# Fitting a nanobody to the sheet of a grass HMA domain

An exposed β-sheet is an awkward surface to bind, with little depth in which to bury a side chain. On this target, an HMA domain-containing protein from the grass family (Poaceae), the strands mix tryptophan, leucine and cysteine with charges of both signs. A binder must cover the greasy parts while accommodating the charged ones.

Target sequence: MDYRQFYCMTLRMSIDCNGCYQKIRRALLQMQELESHLIDRKHGRVSVWGAFSPQDVAIKIRKRTNRRVEILELREAAGPGGGDEQGAGGGQMPPN

Starting nanobody: EVQLVESGGGLVQAGGSLRLSCVASGITIEDRFMAWYRQPPGNERDWVATIPDKRGFYADSVKGRFTVSRDNAKNTLYLQMNSLEPEDTATYYCWDFLEDIWGQGTLVTVSS

Co-folded model of the target and the binder:
């Protein structure tokens, strides 16, 4: 049984047309390391959740969409097939 | 300010059902990932379910018995818990991934 660390990562991306939205959506759906995603077109944010390397995923999205990507937030999370044993007690969460 | 308030917990016999609610203020739950966690007495907090958009994802121990959903108009996250077992006894928390905010929790006690 593999113990894997899931992340939730939110990226700022410019999503100002339906074609841009579809290109981003298509790129995310092809990334098997992502369990799910959310594209918030109104605020220009893309959130991804899965067991992944955050920098590698950010780079992959940049390359596949040819669009600027800025990491806004990155948080440890739990997901299928693994436990987040450090999400509350032992995690390295920021203060506040 | 951002606030999450859980409710709906209580004492229930094994095999029973409960629906938990998490009312959010200061954020709009539609725009973000939301999750349920639980902390059994004397144990660490465990993941229960996550709802990234409309589809729920579940820990193996609750899959098929629990359903996470949201009502965007009421800004409320739900957890429908069916076929409850004594091992489901815990304080249940909702969590907002983006703000890293937890509620105060609601206690669920399942008696055999």
């Amino acid at each position: 049984m593999d113990y894997r660390q899931f992340y939730c990562m939110t990226l700022r991306m410019s999503i100002d047309c339906n074609g841009c939205y579809q290109k981003i959506r298509r790129a995310l759906l092809q990334m098997q390391e992502l369990e799910s995603h959310l594209i918030d077109r109104k605020h220009g944010r893309v959130s991804v959740w899965g067991a992944f390397s955050p920098q590698d995923v950010a780079i992959k999205i940049r390359k596949r969409t040819n669009r600027r990507v800025e990491i806004l937030e990155l948080r440890e999370a739990a997901g299928p097939g693994g436990g987040d044993e450090q999400g509350a007690g032992g995690g390295q969460m920021p203060p506040n | 300010e951002v606030q999450l308030v859980e409710s709906g917990g209580g004492l229930v016999q094994a095999g029973g059902s409960l629906r938990l609610s998490c009312v959010a203020s200061g954020i709009t739950i539609e725009d973000r990932f939301m999750a349920w966690y639980r902390q059994p007495p004397g144990n660490e907090r465990d993941w229960v379910a996550t709802i990234p958009d409309k589809r729920g994802f579940y820990a193996d121990s609750v899959k098929g018995r629990f359903t996470v959903s949201r009502d965007n108009a009421k800004n409320t996250l739900y957890l429908q818990m069916n076929s409850l077992e004594p091992e489901d006894t815990a304080t249940y928390y909702c969590w907002d991934f983006l703000e890293d905010i937890w509620g105060q929790g609601t206690l669920v006690t399942v008696s055999s």

All structures and binding outcomes here came from a prediction model, and none was measured in the lab. Numbering runs sequentially along each chain, without an antibody scheme. Mutations are always in the nanobody, and the parent sequence is the best design at that point.

## Trial 1: T50S, F57S and L98I

Combining T50S and F57S in CDR2 with L98I in CDR3 was computed to be strongly unfavorable. In the parent, Thr50 and Phe57 lay against target Trp49, while Leu98 touched target Thr10. The variant could not be placed reliably. Serines would cover less of the tryptophan, although no mutation was isolated.

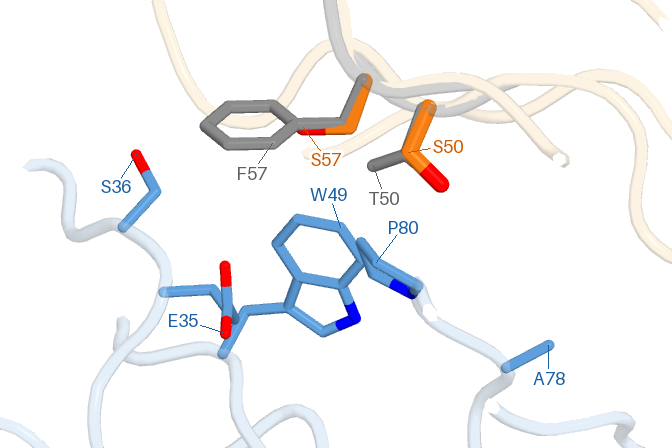
F57S and T50S overlaid on the parent's pose near Ser36 and Trp49, with old side chains gray, new ones orange and target residues blue. Each close-up shows one of several predicted models, with close polar atoms joined by dashes; the text follows the consensus of the predictions, so the two can differ.

## Trial 2: I29V, F33M and E99D

I29V and F33M in CDR1, with E99D in CDR3, were computed to be strongly favorable, giving a new parent sequence. Met33 kept the phenylalanine's contacts with target His37, Leu38, Ser47, Val48 and Trp49, but lost Cys8. Neither Val29 nor Asp99 made lasting contact. Elsewhere, binder Trp95 reached target Arg75 and binder Leu98 reached target Arg45. Flexible methionine may fit the sheet better, but the credit belongs to the trio.

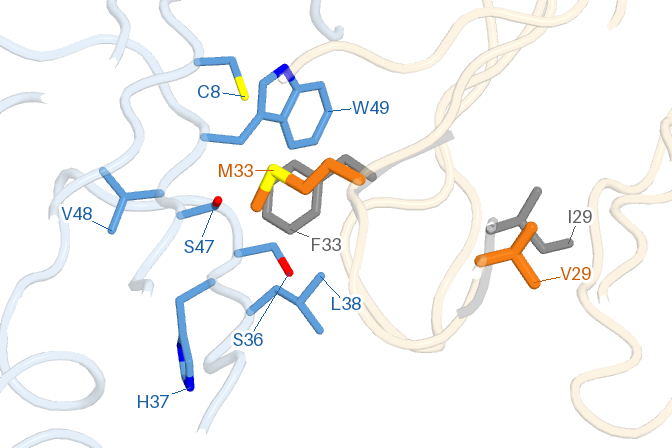
F33M and I29V, with target His37, Leu38, Ser47 and Trp49.

## Trial 3: T28V and F97D

T28V in CDR1 plus F97D in CDR3 was computed to be very unfavorable. Thr28 had only grazed target Lys42, whereas Phe97 had rested on target Cys8 and hydrogen-bonded through its backbone to target Arg75. No dependable complex emerged, perhaps because a carboxylate is costly to bury beside cysteine.

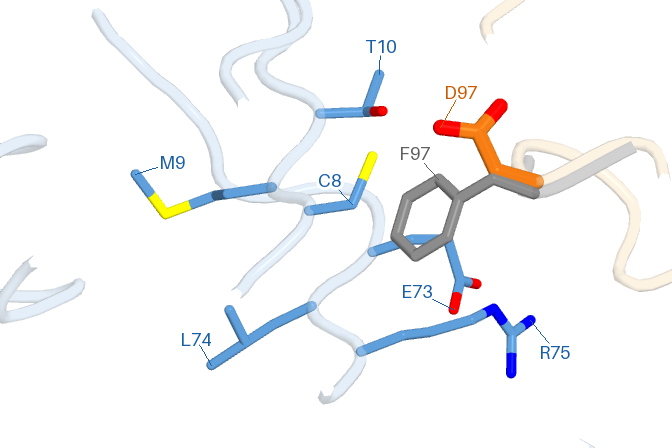
F97D overlaid on the parent's pose near target Cys8 and Arg75.

## Trial 4: D31E, F97W and L98F

Together, D31E in CDR1 and F97W and L98F in CDR3 were computed to be highly unfavorable. Asp31 had formed a salt bridge with target Lys42, and Phe97 and Leu98 had covered target Cys8, Thr10 and Arg45. The variant's position was uncertain. All three side chains grew, so crowding is plausible.

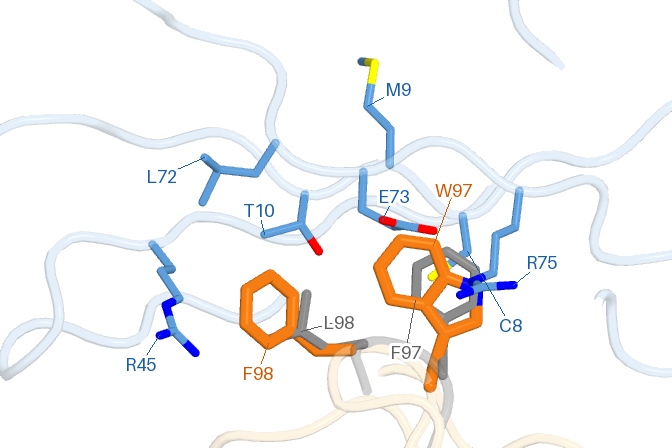
F97W and L98F, with target Cys8, Thr10, Arg45 and Arg75.

## Trial 5: D53R

On its own, D53R in CDR2 was computed to be strongly unfavorable. Asp53 had leaned on target Leu38, and with arginine the model found no convincing arrangement. No salt bridge was at stake, so the contacts leave unclear whether charge or bulk mattered.

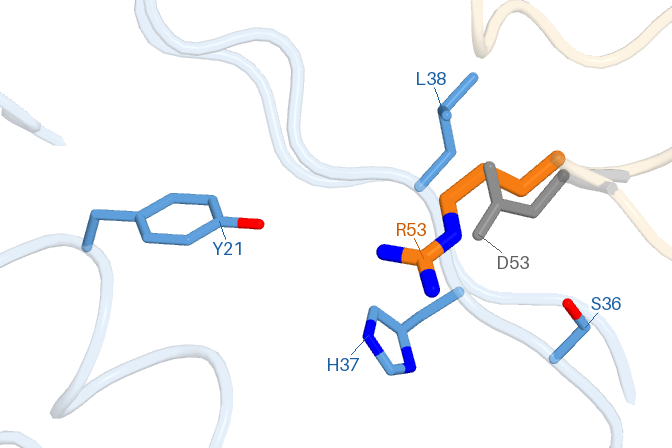
D53R overlaid on the parent's pose near target His37 and Leu38.

## Trial 6: P52A

The CDR2 mutation P52A was also computed to be very unfavorable. Pro52 had nestled against target Ser36 and Trp49, while the alanine variant had no reliable placement. Proline offers a nonpolar ring and stiffens a loop, and either property may have been missed.

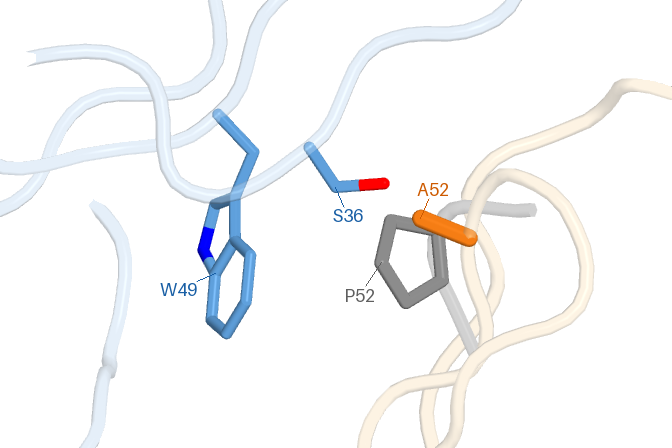
P52A overlaid on the parent's pose beside target Ser36 and Trp49.

## Trial 7: D100K

Reversing a CDR3 charge with D100K was computed to be unfavorable. Asp100 had paired with target Arg75, and Lys100 paired with target Glu73 instead. The nanobody shifted, and its Asp31 moved away from target Asp40. The new salt bridge may have come at the expense of the wider fit.

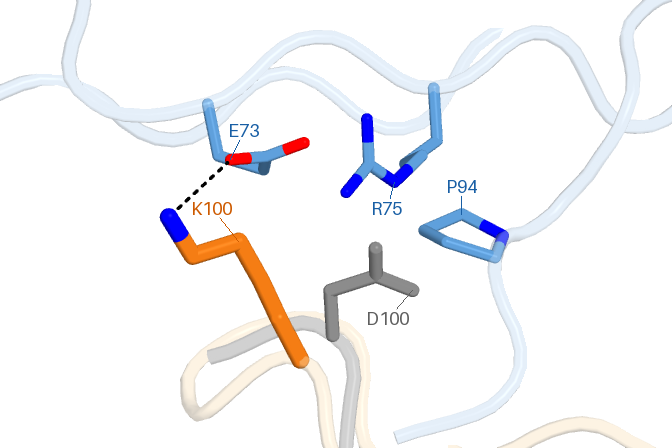
D100K, with target Glu73 and Arg75.

## Trial 8: D53R and D99E

Pairing D53R in CDR2 with D99E in CDR3 was computed to be strongly unfavorable. Asp53 had touched target Leu38, Asp99 had no regular partner, and the variant could not be positioned with confidence. Restoring the original glutamate at 99 did not offset the arginine.

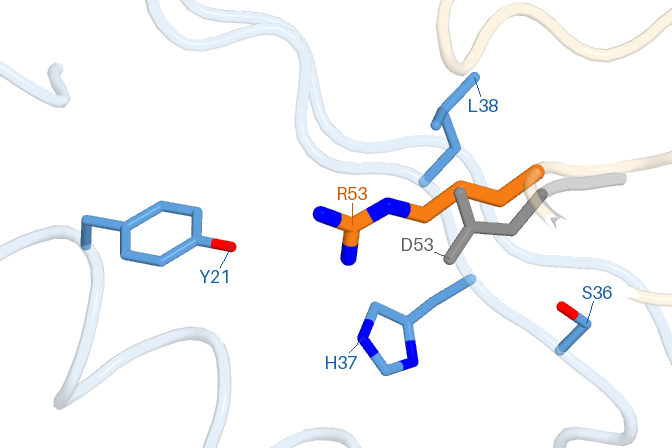
D53R overlaid on the parent's pose near target Ser36 and Leu38.

## Trial 9: F97Y

F97Y in CDR3 was computed to be roughly neutral, so the parent stayed. Tyr97 preserved the contact with target Cys8 and the backbone hydrogen bond to target Arg75, and also reached target Ala77. There seemed to be room for a hydroxyl, but no reward for it.

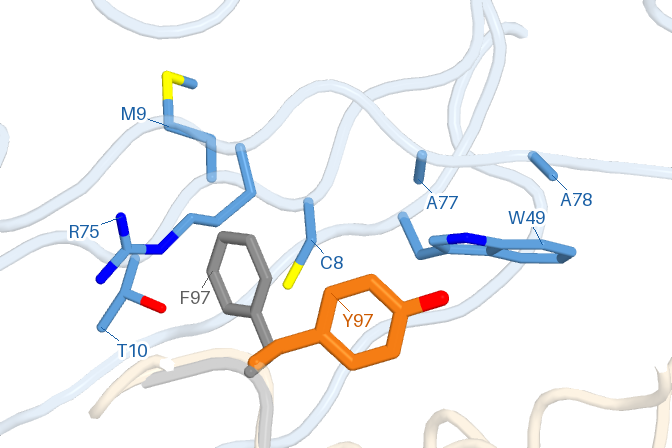
F97Y, with target Cys8, Arg75 and Ala77.

## Trial 10: D31K

In CDR1, D31K was computed to be highly unfavorable. Asp31 had sat close to target Asp40, a repulsion that lysine might have relieved, but it had also paired with target Lys42. The variant had no trustworthy pose. Basic neighbors may matter more here than the nearby acid.

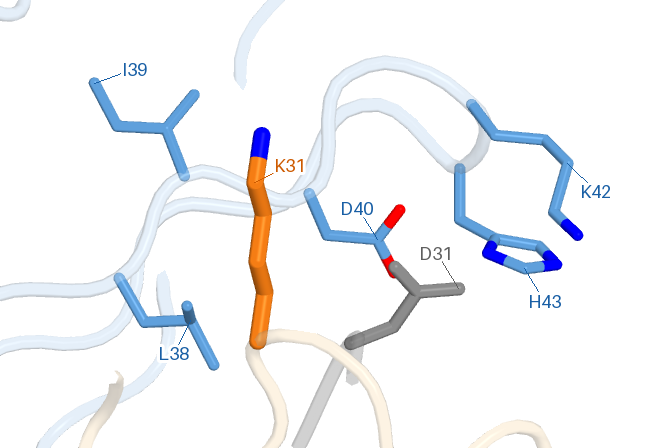
D31K overlaid on the parent's pose near target Asp40 and Lys42.

## Trial 11: M33H, W95Q and D100W

M33H in CDR1 with W95Q and D100W in CDR3 was computed to be very unfavorable. Met33 had spanned the patch around target Leu38 and Trp49, while Trp95 and Asp100 both met target Arg75. The model could not settle on a complex. Disturbing both regions at once left the cause unresolved.

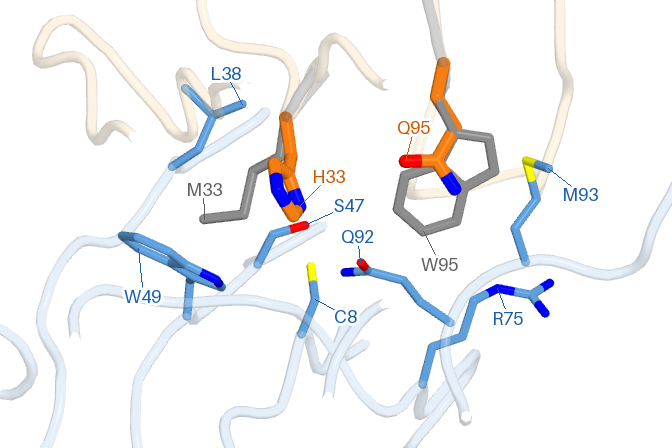
M33H and W95Q overlaid on the parent's pose near target Leu38, Trp49 and Arg75.

## Trial 12: D53E and D100N

D53E in CDR2 and D100N in CDR3 were computed to be favorable, and both entered the parent sequence. Glu53 stayed on target Leu38, and Asn100 still touched target Arg75 without the salt bridge. The pose shifted, and binder Met33 gained target Cys8. That ion pair was apparently dispensable in this combination, though neither mutation was tested alone.

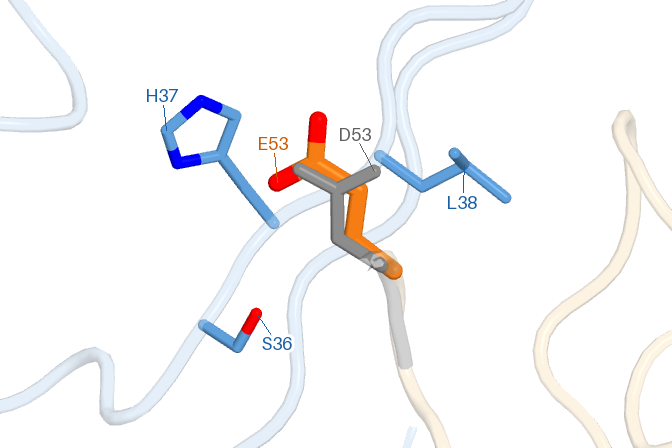
D53E, with target Ser36, His37 and Leu38.

## Trial 13: E30S and E53R

The combination of E30S in CDR1 and E53R in CDR2 was computed to be strongly unfavorable. Glu30 had brushed target Leu38 and Glu53 had rested against it, but the variant's placement was unreliable. Given the result for D53R alone, arginine is the likelier cause.

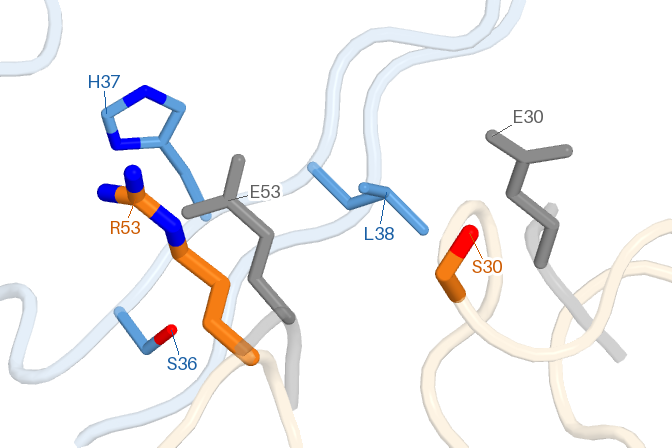
E53R and E30S, with target His37 and Leu38.

## Trial 14: D31S, T50I and F57V

D31S in CDR1, alongside T50I and F57V in CDR2, was computed to be highly unfavorable. Ser31 still touched target Asp40, and Ile50 and Val57 still met target Trp49, but Val57 lacked the phenylalanine's contact with target Pro80. As the nanobody shifted, its Met33 left target Leu38 and its Pro52 left Trp49. The nonpolar replacements may have had the wrong shapes for this patch.

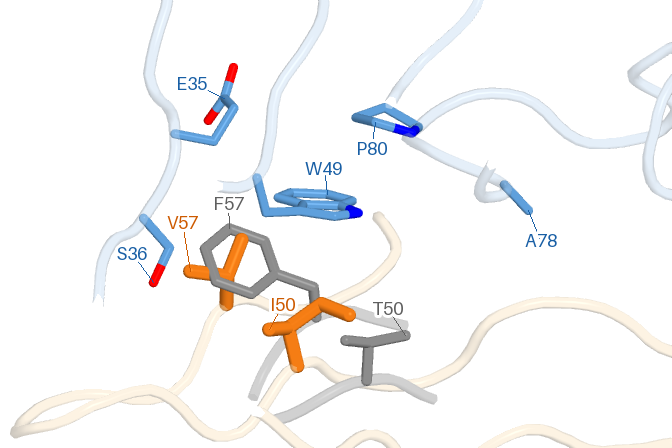
F57V and T50I, with target Ser36, Trp49 and Pro80.

## Trial 15: F97M

F97M in CDR3 was computed to be strongly favorable and was carried forward. Met97 kept target Cys8 and the backbone hydrogen bond to target Arg75, while giving up target Ala77. Binder Asp31 gained a salt bridge with target Arg45, and framework Tyr37 gained a hydrogen bond to the backbone of target Ala78. A slimmer, flexible side chain may have let the whole interface settle.

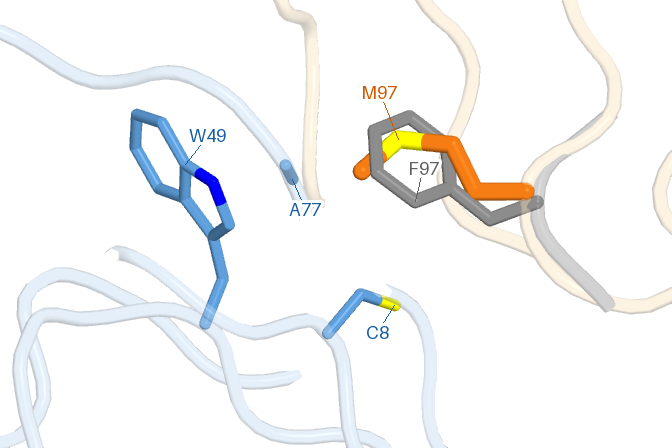
F97M, with target Cys8, Trp49 and Ala77.

## Trial 16: M97R

At the same CDR3 position, M97R was computed to be very unfavorable. Methionine had covered target Cys8, and no credible pose remained with arginine. Although also flexible, arginine would bring charge into a nonpolar contact near target Arg75.

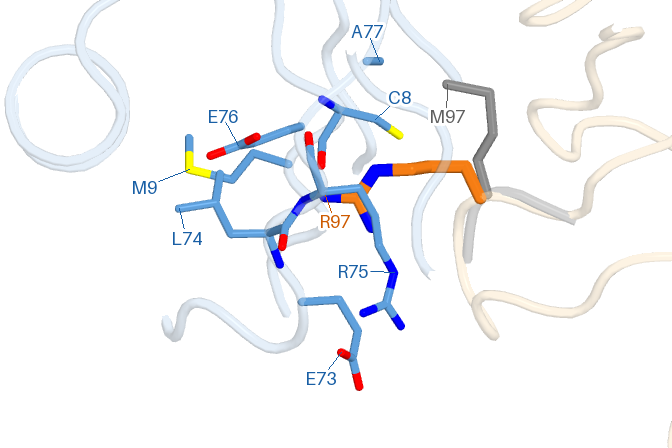
M97R overlaid on the parent's pose near target Cys8 and Arg75.

## Trial 17: D31N

Neutralizing the CDR1 acid with D31N was computed to be unfavorable. Asn31 still touched target Asp40, now without repulsion, but lost the salt bridge to target Arg45. Because the two side chains are similar in size, the charge was probably what helped.

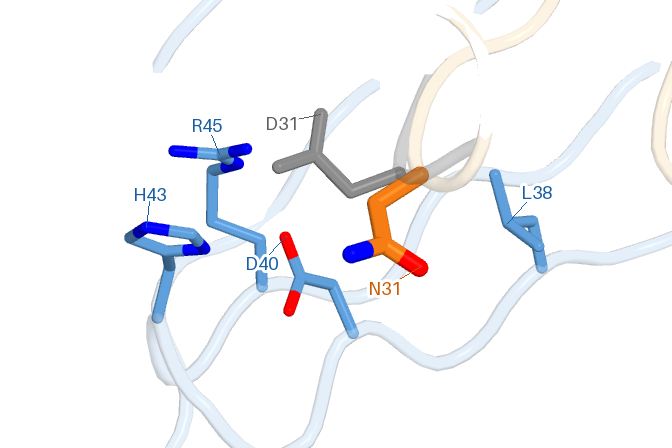
D31N, with target Asp40 and Arg45.

## What this target wants from a binder

The best design came from trial 15 and carried I29V, F33M, D53E, F97M, E99D and D100N. It was predicted to bind far better than the start, with a confidently modelled interface.

Final nanobody: EVQLVESGGGLVQAGGSLRLSCVASGITVEDRMMAWYRQPPGNERDWVATIPEKRGFYADSVKGRFTVSRDNAKNTLYLQMNSLEPEDTATYYCWDMLDNIWGQGTLVTVSS

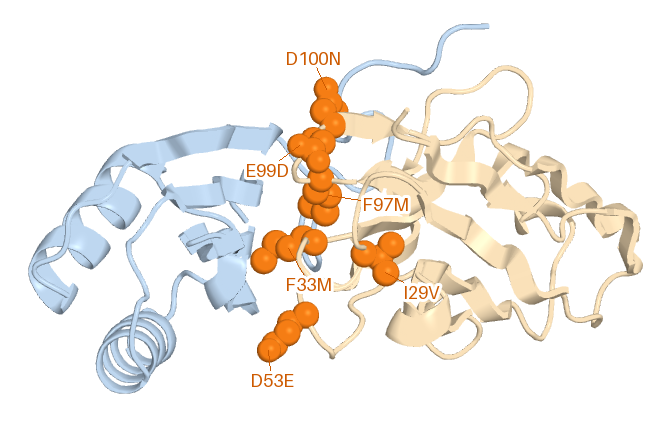
The final complex, with the target pale blue, the binder pale orange and the mutated side chains as orange spheres.

The predictions favor nonpolar cover for the sheet. Binder Met33 spanned the patch from target Cys8 to Leu38 and Trp49, while binder Trp47, Thr50, Pro52 and Phe57 surrounded that tryptophan. At binder position 97, over target Cys8, they favor methionine above phenylalanine or tyrosine. The backbones of binder Met97 and Leu98 hydrogen-bonded to target Arg75, with binder Trp95 alongside.

Around this core, the predictions favor aspartate at binder position 31 for target Arg45, despite nearby Asp40. An acid at binder position 53 suited the contact with target Leu38, and neutral asparagine sufficed at 100. They argue against alanine at 52 and against lysine at 31 or 100 and arginine at 53 or 97, even where an acidic partner on the target looks within reach.